# Designing a helical minibinder for a carboxymuconolactone decarboxylase-like protein

How do you grip a surface whose few hydrophobic side chains are scattered among flexible, charged ones and stretches of exposed backbone? Water already suits those polar groups, so a binder has to compensate for whatever it covers. That is the problem at this site on a bacterial carboxymuconolactone decarboxylase-like domain-containing protein. All structures and outcomes here are computed predictions, with no experimental check behind them.

Target sequence: MDSYQQGVEQLRQMLGAERMQCIVDRFRTLSPAFEQETVAVVFGRTGSREALDRRPRSLCSIGILSALGRHNAVRIVFDLAIRNGAILDEITETLLQVAIYGGYPAALDASIELEGVLDEMKTKHRLEMAA

Starting binder: DDYKENAKVVRKANEVLDEAVEILKEQEGESEEAKKLKAEAKKLGKEIERLVLKRLKAPDPEERKKIRKELRKLVRRLRKVVEEMRELQ

Backbone model:
């Protein structure tokens, strides 16, 4: 399986087929080459490496993206962390590291995005939406 | 450990939820059996998602362990419903 196919499969396993296709299509709107490189590298080659499990890898991504103020991307990785079994305490501990090293405003902005993700989980149910 | 068990049960929950989404999109039948299975899948899916969120927010490892036990039961039940829906295809 090449890196692109590996990345598509990892996205499908982590997010489900529908959300995976939405993300792939969004990247492809920018360019087919951008979509292919992002999927192959981020999710295929790097994201599938076993030296760091999906859960702690997601926490690392939360820290980096929060500190950089990447609001759209950080919502995706909050969702990934939750789907990989993270608990709220370790997500908030990650945001505390952001506050210490990246600044409290960055941690606050990221916490607002987390609240949005949690609100969606509370109100939107996958099987109700599929019908 | 607690973290690994959380990851395992949530992964299995998402797998069955995603499988259920796919079969619900494919299921066109309006028989009483099909309607009953669809309703049960939706009920189980809603409860599974509620428990995933409850587990996420639970600060106590023993509470998380209790929630994981209940999650495993619901996941097995939904997997059975999905299998029955596939047999109606």
């Amino acid at each position: 399986m090449d890196s692109y196919q590996q990345g598509v499969e990892q996205l499908r396993q982590m997010l489900g087929a529908e959300r995976m296709q939405c993300i792939v299509d969004r990247f492809r709107t920018l360019s087919p080459a951008f979509e292919q490189e992002t999927v192959a590298v981020v999710f295929g080659r790097t994201g599938s490496r076993e030296a760091l499990d999906r859960r702690p890898r997601s926490l690392c991504s939360i820290g980096i993206l929060s500190a950089l103020g990447r609001h759209n991307a950080v919502r995706i990785v909050f969702d990934l962390a939750i789907r990989n079994g993270a608990i709220l305490d370790e997500i908030t501990e990650t945001l505390l590291q952001v506050a210490i090293y990246g600044g409290y405003p960055a941690a606050l902005d990221a916490s607002i995005e987390l609240e949005g993700v949690l609100d969606e989980m509370k109100t939107k149910h996958r099987l109700e939406m599929a019908a | 450990d607690d973290y690994k068990e959380n990851a395992k049960v949530v992964r299995k929950a998402n797998e069955v939820l995603d499988e259920a989404v796919e079969i619900l999109k494919e299921q066109e039948g309006e028989s009483e059996e099909a309607k009953k299975l669809k309703a049960e899948a939706k009920k189980l899916g809603k409860e599974i998602e509620r428990l995933v969120l409850k587990r996420l927010k639970a600060p106590d490892p023993e509470e998380r362990k209790k929630i994981r036990k209940e999650l495993r039961k619901l996941v097995r039940r939904l997997r059975k419903v999905v299998e029955e829906m596939r047999e109606l295809q």

The binder has 89 residues in three helices, and the first two form most of the interface. Each round mutates the working design, meaning the best one so far, and is judged against it.

## Around the target's C-terminal segment

Round 1 combines K to R at position 25 with K to I at position 42. On helix 1, the binder's K25 forms a salt bridge with target E18, while its K42, on helix 2, lies against target L127 and E128. The pair is expected to help, and both mutations enter the working design.

R25 only grazes the target, whereas I42 keeps the lysine's partners and adds target A131. Elsewhere, binder E22 pairs with target R12, and binder K38 and L78 reach target A131 and L127, respectively. Isoleucine plausibly suits this nonpolar patch better than lysine, although neither mutation is tested alone.

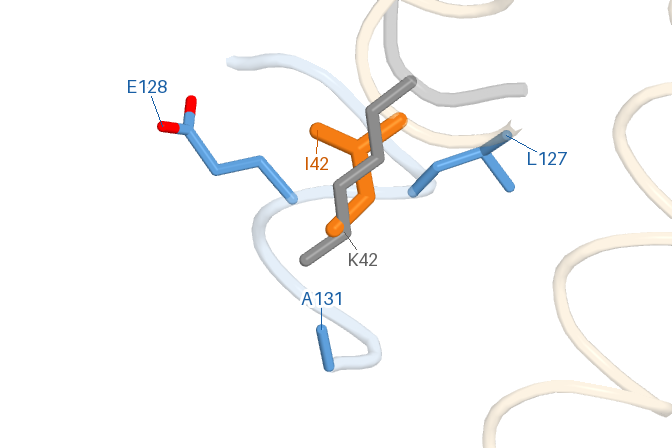
K to I at position 42, with the old side chain in gray, the new one in orange, and target L127, E128 and A131 in blue. Only one of the repeated predictions is pictured each time, with dashes for its possible hydrogen bonds; the text counts only contacts that most of the models share.

Round 2 tries A to V at position 20, where the helix 1 alanine touches target L127. The variant comes out far behind in the prediction, with no reliable binding pose. Valine branches right next to the backbone, and there is probably no room for its extra methyl groups.

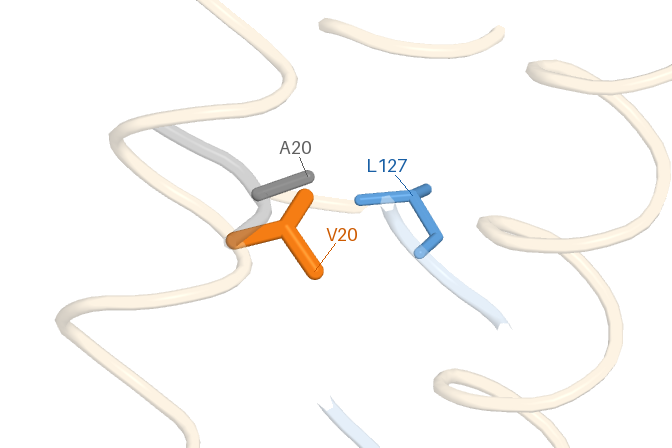
A to V at position 20, overlaid on the earlier pose beside target L127.

Round 3 changes E to K at position 49 on helix 2. The glutamate rests against target H125, hydrogen bonds to it and to the backbone of target R126, and forms a salt bridge with that arginine. This mutation is expected to hurt badly. No convincing complex emerges, likely because lysine cannot accept hydrogen bonds and brings a positive charge up to the arginine.

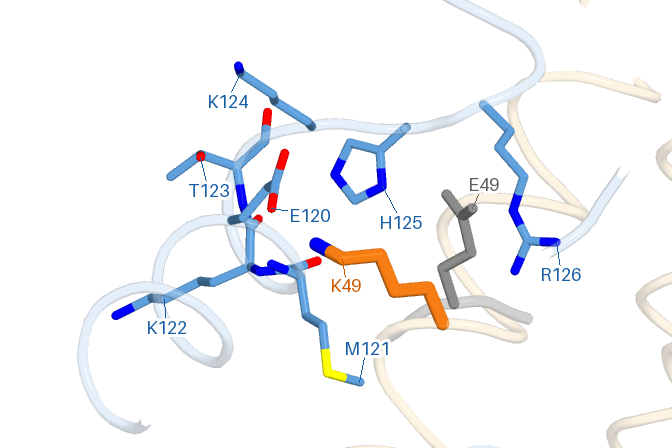
E to K at position 49, overlaid on the earlier pose with target E120 through R126.

Round 4 makes A to S at position 20, again replacing the alanine next to target L127. Predicted binding is about the same, so alanine stays. Serine still touches the leucine, though binder N14 loses a hydrogen bond to target R83 and binder E22 loses its bridge to target R12. Together with the valine result, this suggests that size matters more here than polarity.

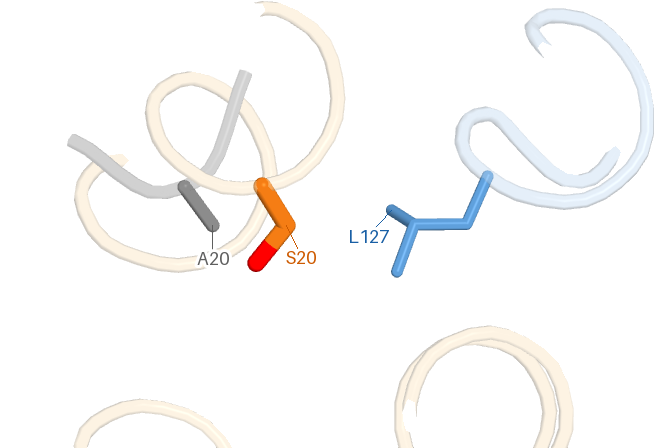
A to S at position 20, next to target L127.

## Polar contacts along helices 1 and 2

Round 5 puts in E to Q at position 22, neutralizing the helix 1 residue that pairs with target R12. The prediction hardly moves, and the working design keeps glutamate. Q22 has no lasting target contact, so the bridge seems to be worth little, as is common for ion pairs exposed to water.

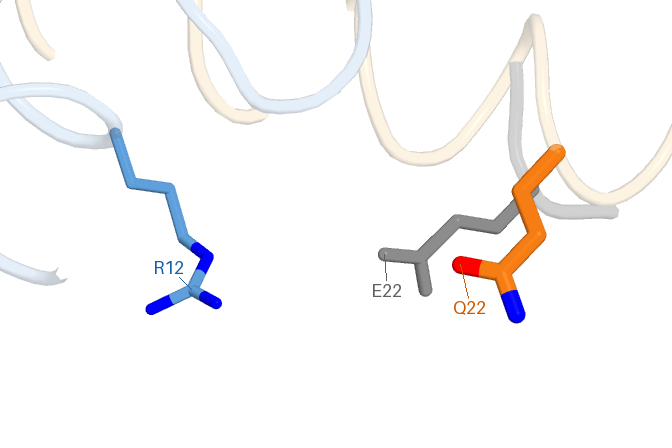
E to Q at position 22, with target R12.

Round 6 pairs Y to F at position 3 with L to Y at position 78. Y3, at the start of helix 1, sits against target R55, I87 and E90, and L78, on helix 3, touches target L127. This variant is predicted to bind much more weakly and cannot be placed with confidence. A tyrosine might crowd target L127, or the hydroxyl lost at position 3 might matter, but this round cannot separate the two.

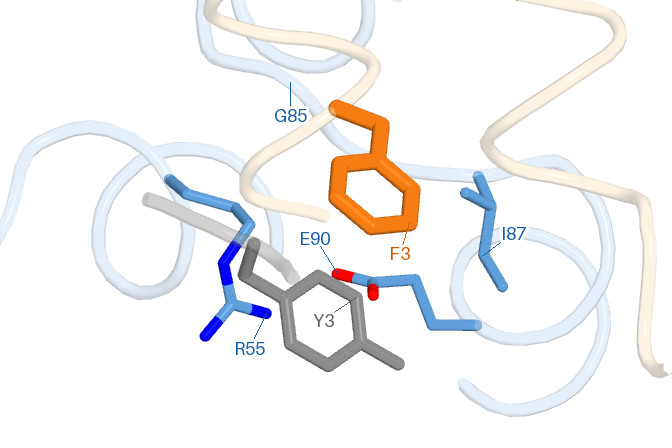
Y to F at position 3, overlaid on the earlier pose near target R55, G85, I87 and E90.

Round 7 combines N to E at position 6 with E to H at position 49. Binder N6 rests on G85 in a target loop, and binder E49 engages target H125 and R126. In the prediction, the combination falls far behind, leaving no trustworthy pose. Loss of the carboxylate at 49 would fit round 3, though a new charge beside the loop could also contribute.

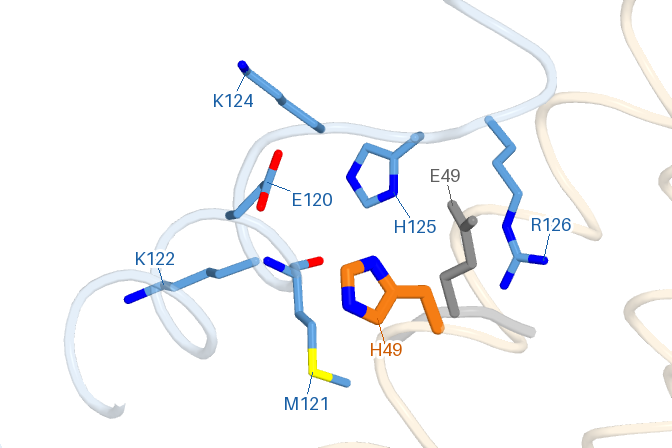
E to H at position 49, overlaid on the earlier pose among target residues including K124, H125 and R126.

Round 8 makes E to D at position 49 and R to V at position 55. The glutamate's partners are again target H125 and R126. Binder R55, late in helix 2, lies on target G85 and hydrogen bonds to the backbone of target G85 and A86. Much weaker binding is predicted.

D49 shifts to target K122, T123 and K124, and V55 merely brushes target I87. Binder R11 meets target Q13 but also nears the like-charged target R54, and binder E22 loses its bridge. Aspartate may be too short to reach the original partners, and valine's side chain cannot hydrogen bond, so either could be responsible.

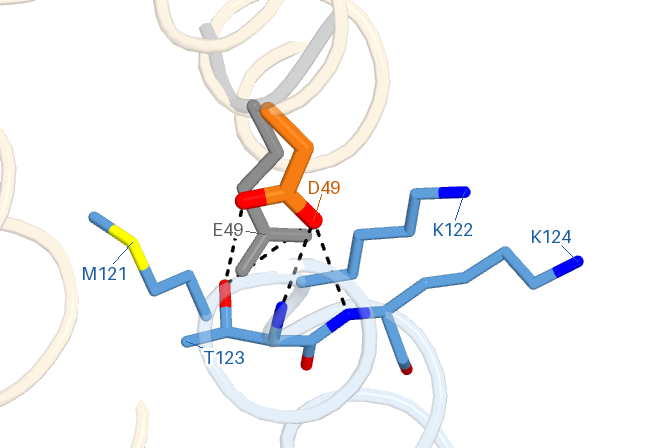
E to D at position 49, with the old binder overlaid on the new pose near target M121 through K124.

Round 9 tests N to Y at position 14, where the helix 1 asparagine hydrogen bonds to target R83 and R126. The variant is predicted to bind more tightly and becomes the working design. Y14 gives up those hydrogen bonds and lies against target R83. A ring can cover an arginine's long side chain and flat charged end, which may explain the gain. It comes even though binder E22 loses its bridge and binder R11 approaches target R54.

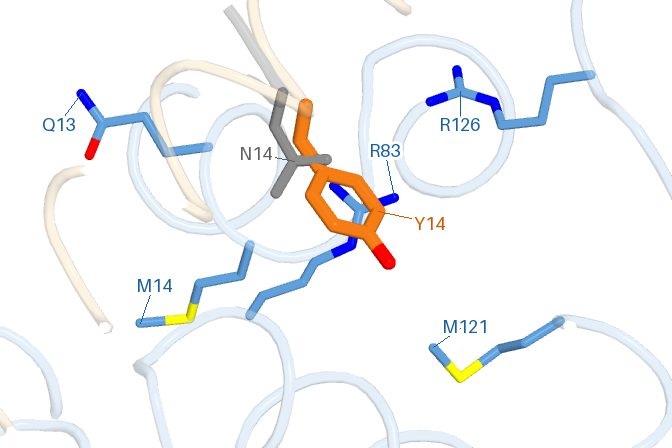
N to Y at position 14, with target Q13, M14, R83, M121 and R126.

## The target's G85 loop and the binder's periphery

Round 10 brings Y to P at position 3 and P to K at position 59. Binder Y3 contacts target R55, I87 and E90, while P59, in the loop after helix 2, only skims target D89. The pair comes out ahead in the prediction, and both are carried forward.

K59 forms a salt bridge with target D89, and P3 retains only the contact with target R55. The new ion pair is an appealing explanation, and proline is often comfortable in a helix's first turn, but the credit cannot be divided. Tyrosine is evidently dispensable at position 3, at least in this combination.

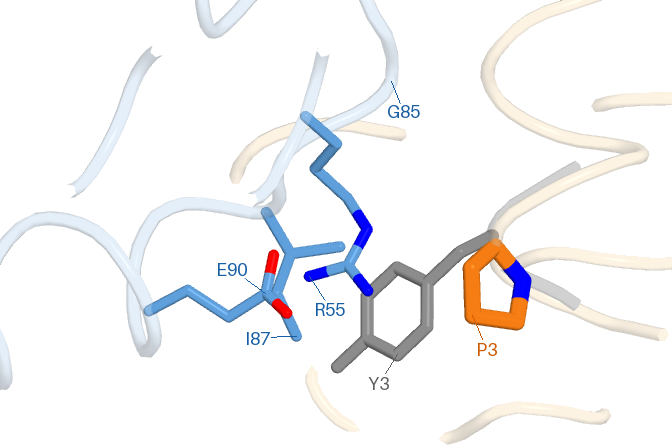
Y to P at position 3, with target R55, G85, I87 and E90.

Round 11 isolates R to V at position 55, replacing the arginine that bonds to the backbone of target G85 and A86. On its own, this is expected to hurt greatly. V55 scarcely reaches target I87, and new contacts from binder R11 to target M14 and the R83 backbone do not compensate. The loop's carbonyls probably need a long hydrogen bond donor. This mutation could account for round 8, which leaves the effect of aspartate at 49 unresolved.

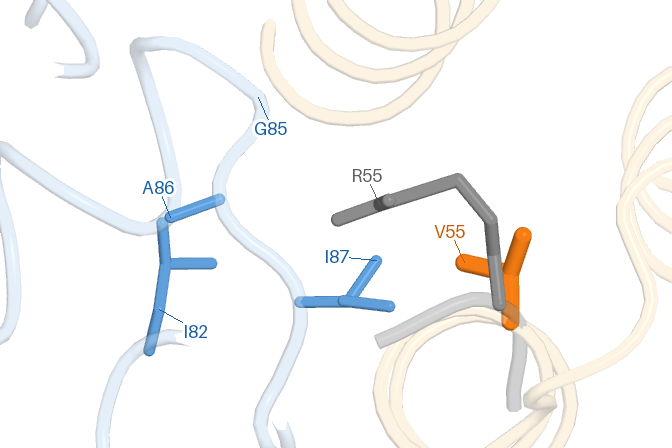
R to V at position 55, with target I82, G85, A86 and I87.

Round 12 changes D to T at position 60, in the binder's loop, and E to A at position 83, on helix 3. Neither original residue holds a target contact. The result is a near tie in the prediction, and neither is kept. The replacements also stay clear of the target, which likely explains the tie, although binder E22 regains target R12 and binder R25 settles against target E18.

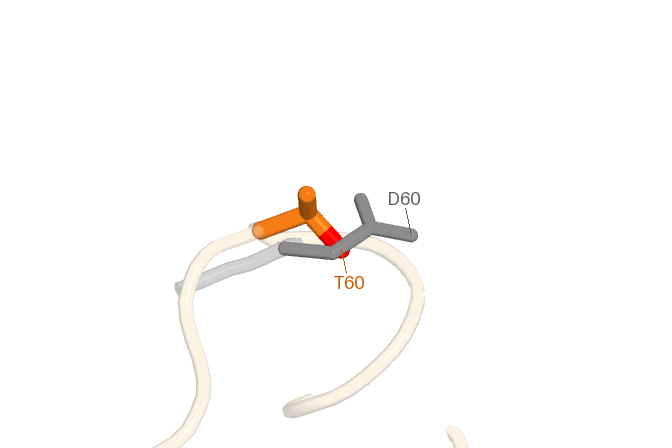
D to T at position 60, with no target residue near enough to draw.

Round 13 makes I to V at position 23, a helix 1 residue with no persistent target partner. Predicted binding is essentially unchanged, and isoleucine remains. Valine makes no steady contact either, so trimming a carbon here presumably leaves the interface alone.

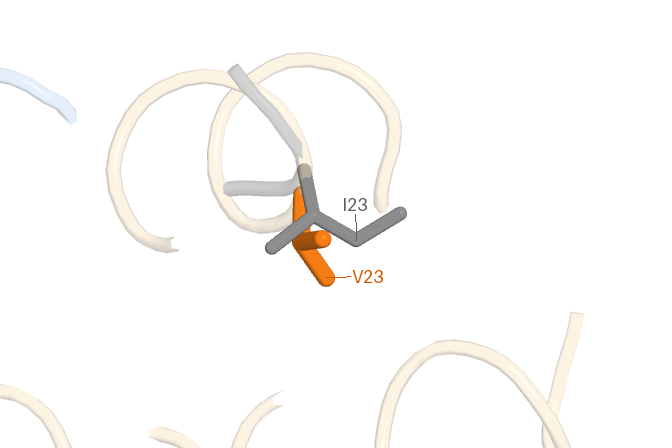
I to V at position 23, with no target residue within drawing range.

## Packing near target R83, M121 and L127

Round 14 combines Y to W at position 14 with D to F at position 18. On helix 1, Y14 leans on target R83 and D18 forms a salt bridge with target R126. The variant trails far behind in the prediction and has no dependable pose. Large rings a helical turn apart may crowd the interface, and the arginine loses an acidic partner, but the cause remains uncertain.

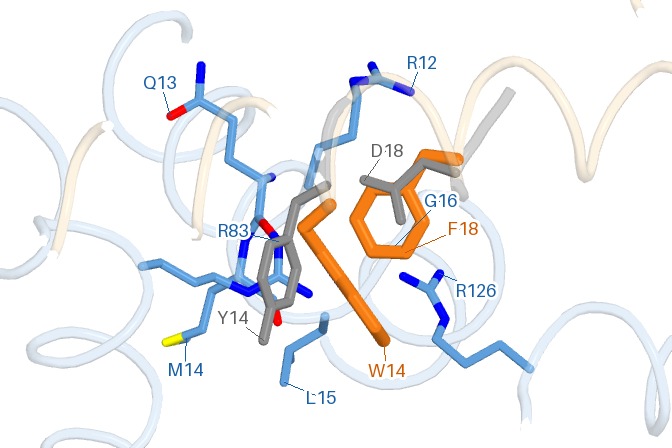
Y to W at position 14 and D to F at position 18, overlaid on the earlier pose with target R12 through G16, R83 and R126.

Round 15 tries I to Y at position 42, where isoleucine touches target L127, E128 and A131. Binding is predicted to be far weaker. Y42 keeps only the leucine, binder L78 loses that same leucine, and binder D18 loses its bridge, even as binder Y14, L17 and E49 gain contacts with target R126. The ring seems too bulky for this spot and may shift the target's C-terminal segment.

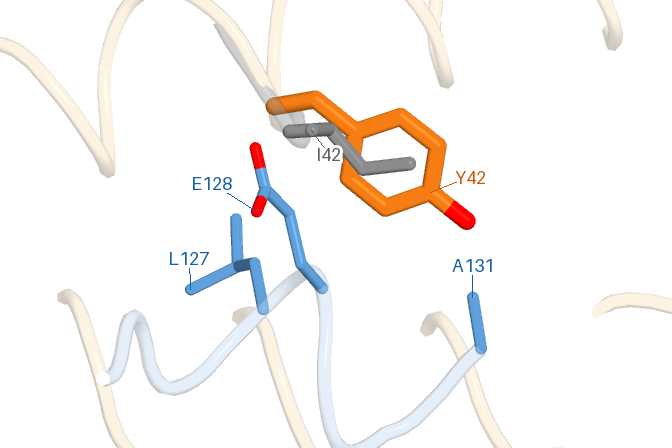
I to Y at position 42, with target L127, E128 and A131.

Round 16 makes L to K at position 53, where the helix 2 leucine lies against target M121 and K122. The mutation is expected to hurt substantially. K53 retains only the methionine. Binder P3, N6 and L17 lose their contacts with target R55, G85 and L127, respectively, while binder K59 adds packing against target D89. A positive charge probably fits poorly between a methionine and another lysine.

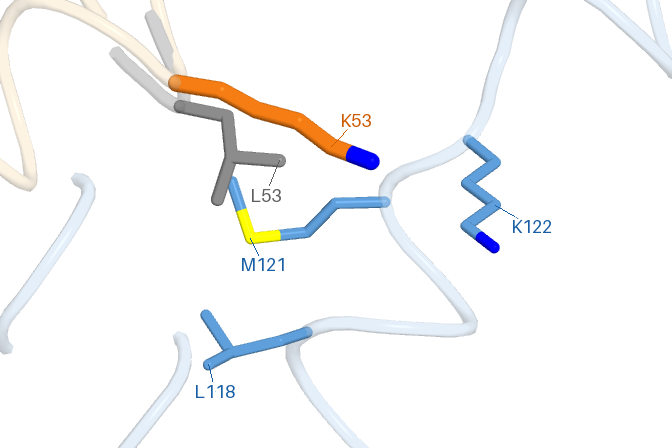
L to K at position 53, with target L118, M121 and K122.

Round 17 pairs R to F at position 11 with Y to F at position 14. On helix 1, R11 lightly touches target Q13 and R83, and Y14 rests on that arginine. The pair comes out far behind in the prediction. F11 meets target Q13, F14 keeps target R83, and binder L17 loses target L127. These modest contact changes do not explain so large a drop, or show which mutation causes it.

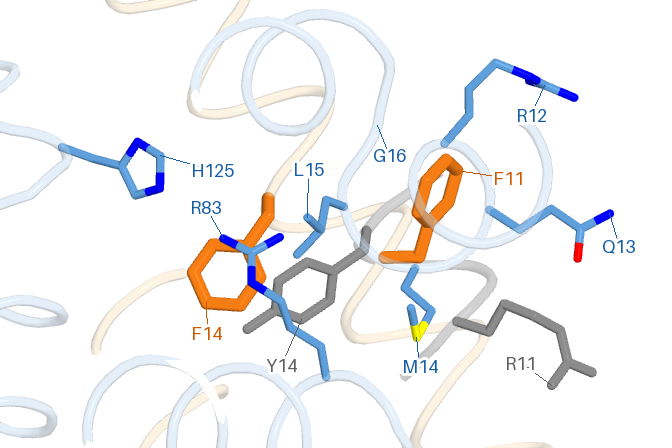
R to F at position 11 and Y to F at position 14, with target R12 through G16, R83 and H125.

## The interface as a whole

The best design is the one from round 10, which is far ahead of the start in the prediction and has a confidently modelled interface. It carries Y to P at position 3, N to Y at 14, K to R at 25, K to I at 42 and P to K at 59.

Final binder: DDPKENAKVVRKAYEVLDEAVEILREQEGESEEAKKLKAEAIKLGKEIERLVLKRLKAKDPEERKKIRKELRKLVRRLRKVVEEMRELQ

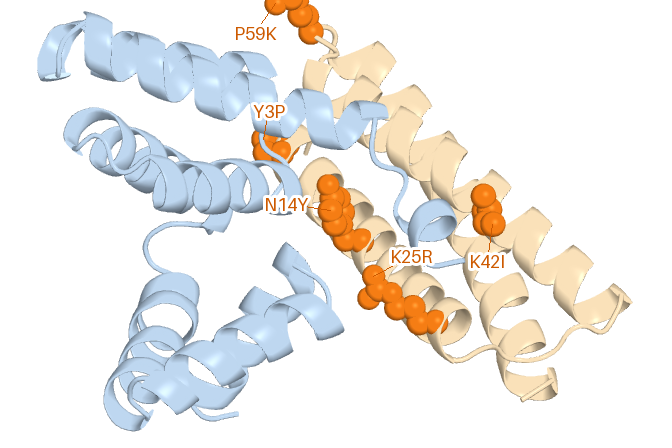
The final complex, with the target in pale blue, the binder in pale orange and the side chains that differ from the start as orange spheres.

The predictions favor a snug nonpolar socket for target L127, built from binder L17, A20, V21, L24, I42 and L78, with a small residue at 20 and an aliphatic one at 42. They also favor leucine at 53 against target M121 and tyrosine at 14 against target R83. Binder L56 contacts target I82, I87, L88 and M121 and makes a backbone hydrogen bond to that L88, but its importance is untested.

Among polar residues, the predictions most clearly favor glutamate at 49 and arginine at 55, both long enough to hydrogen bond to the target's backbone. Binder D18, R25, K46 and K59 supply complementary charges, though none is tested alone, and the salt bridge from binder E22 appears optional. What they argue against is extra bulk around target L127, a positive charge at 49 or 53, and a short nonpolar side chain at 55.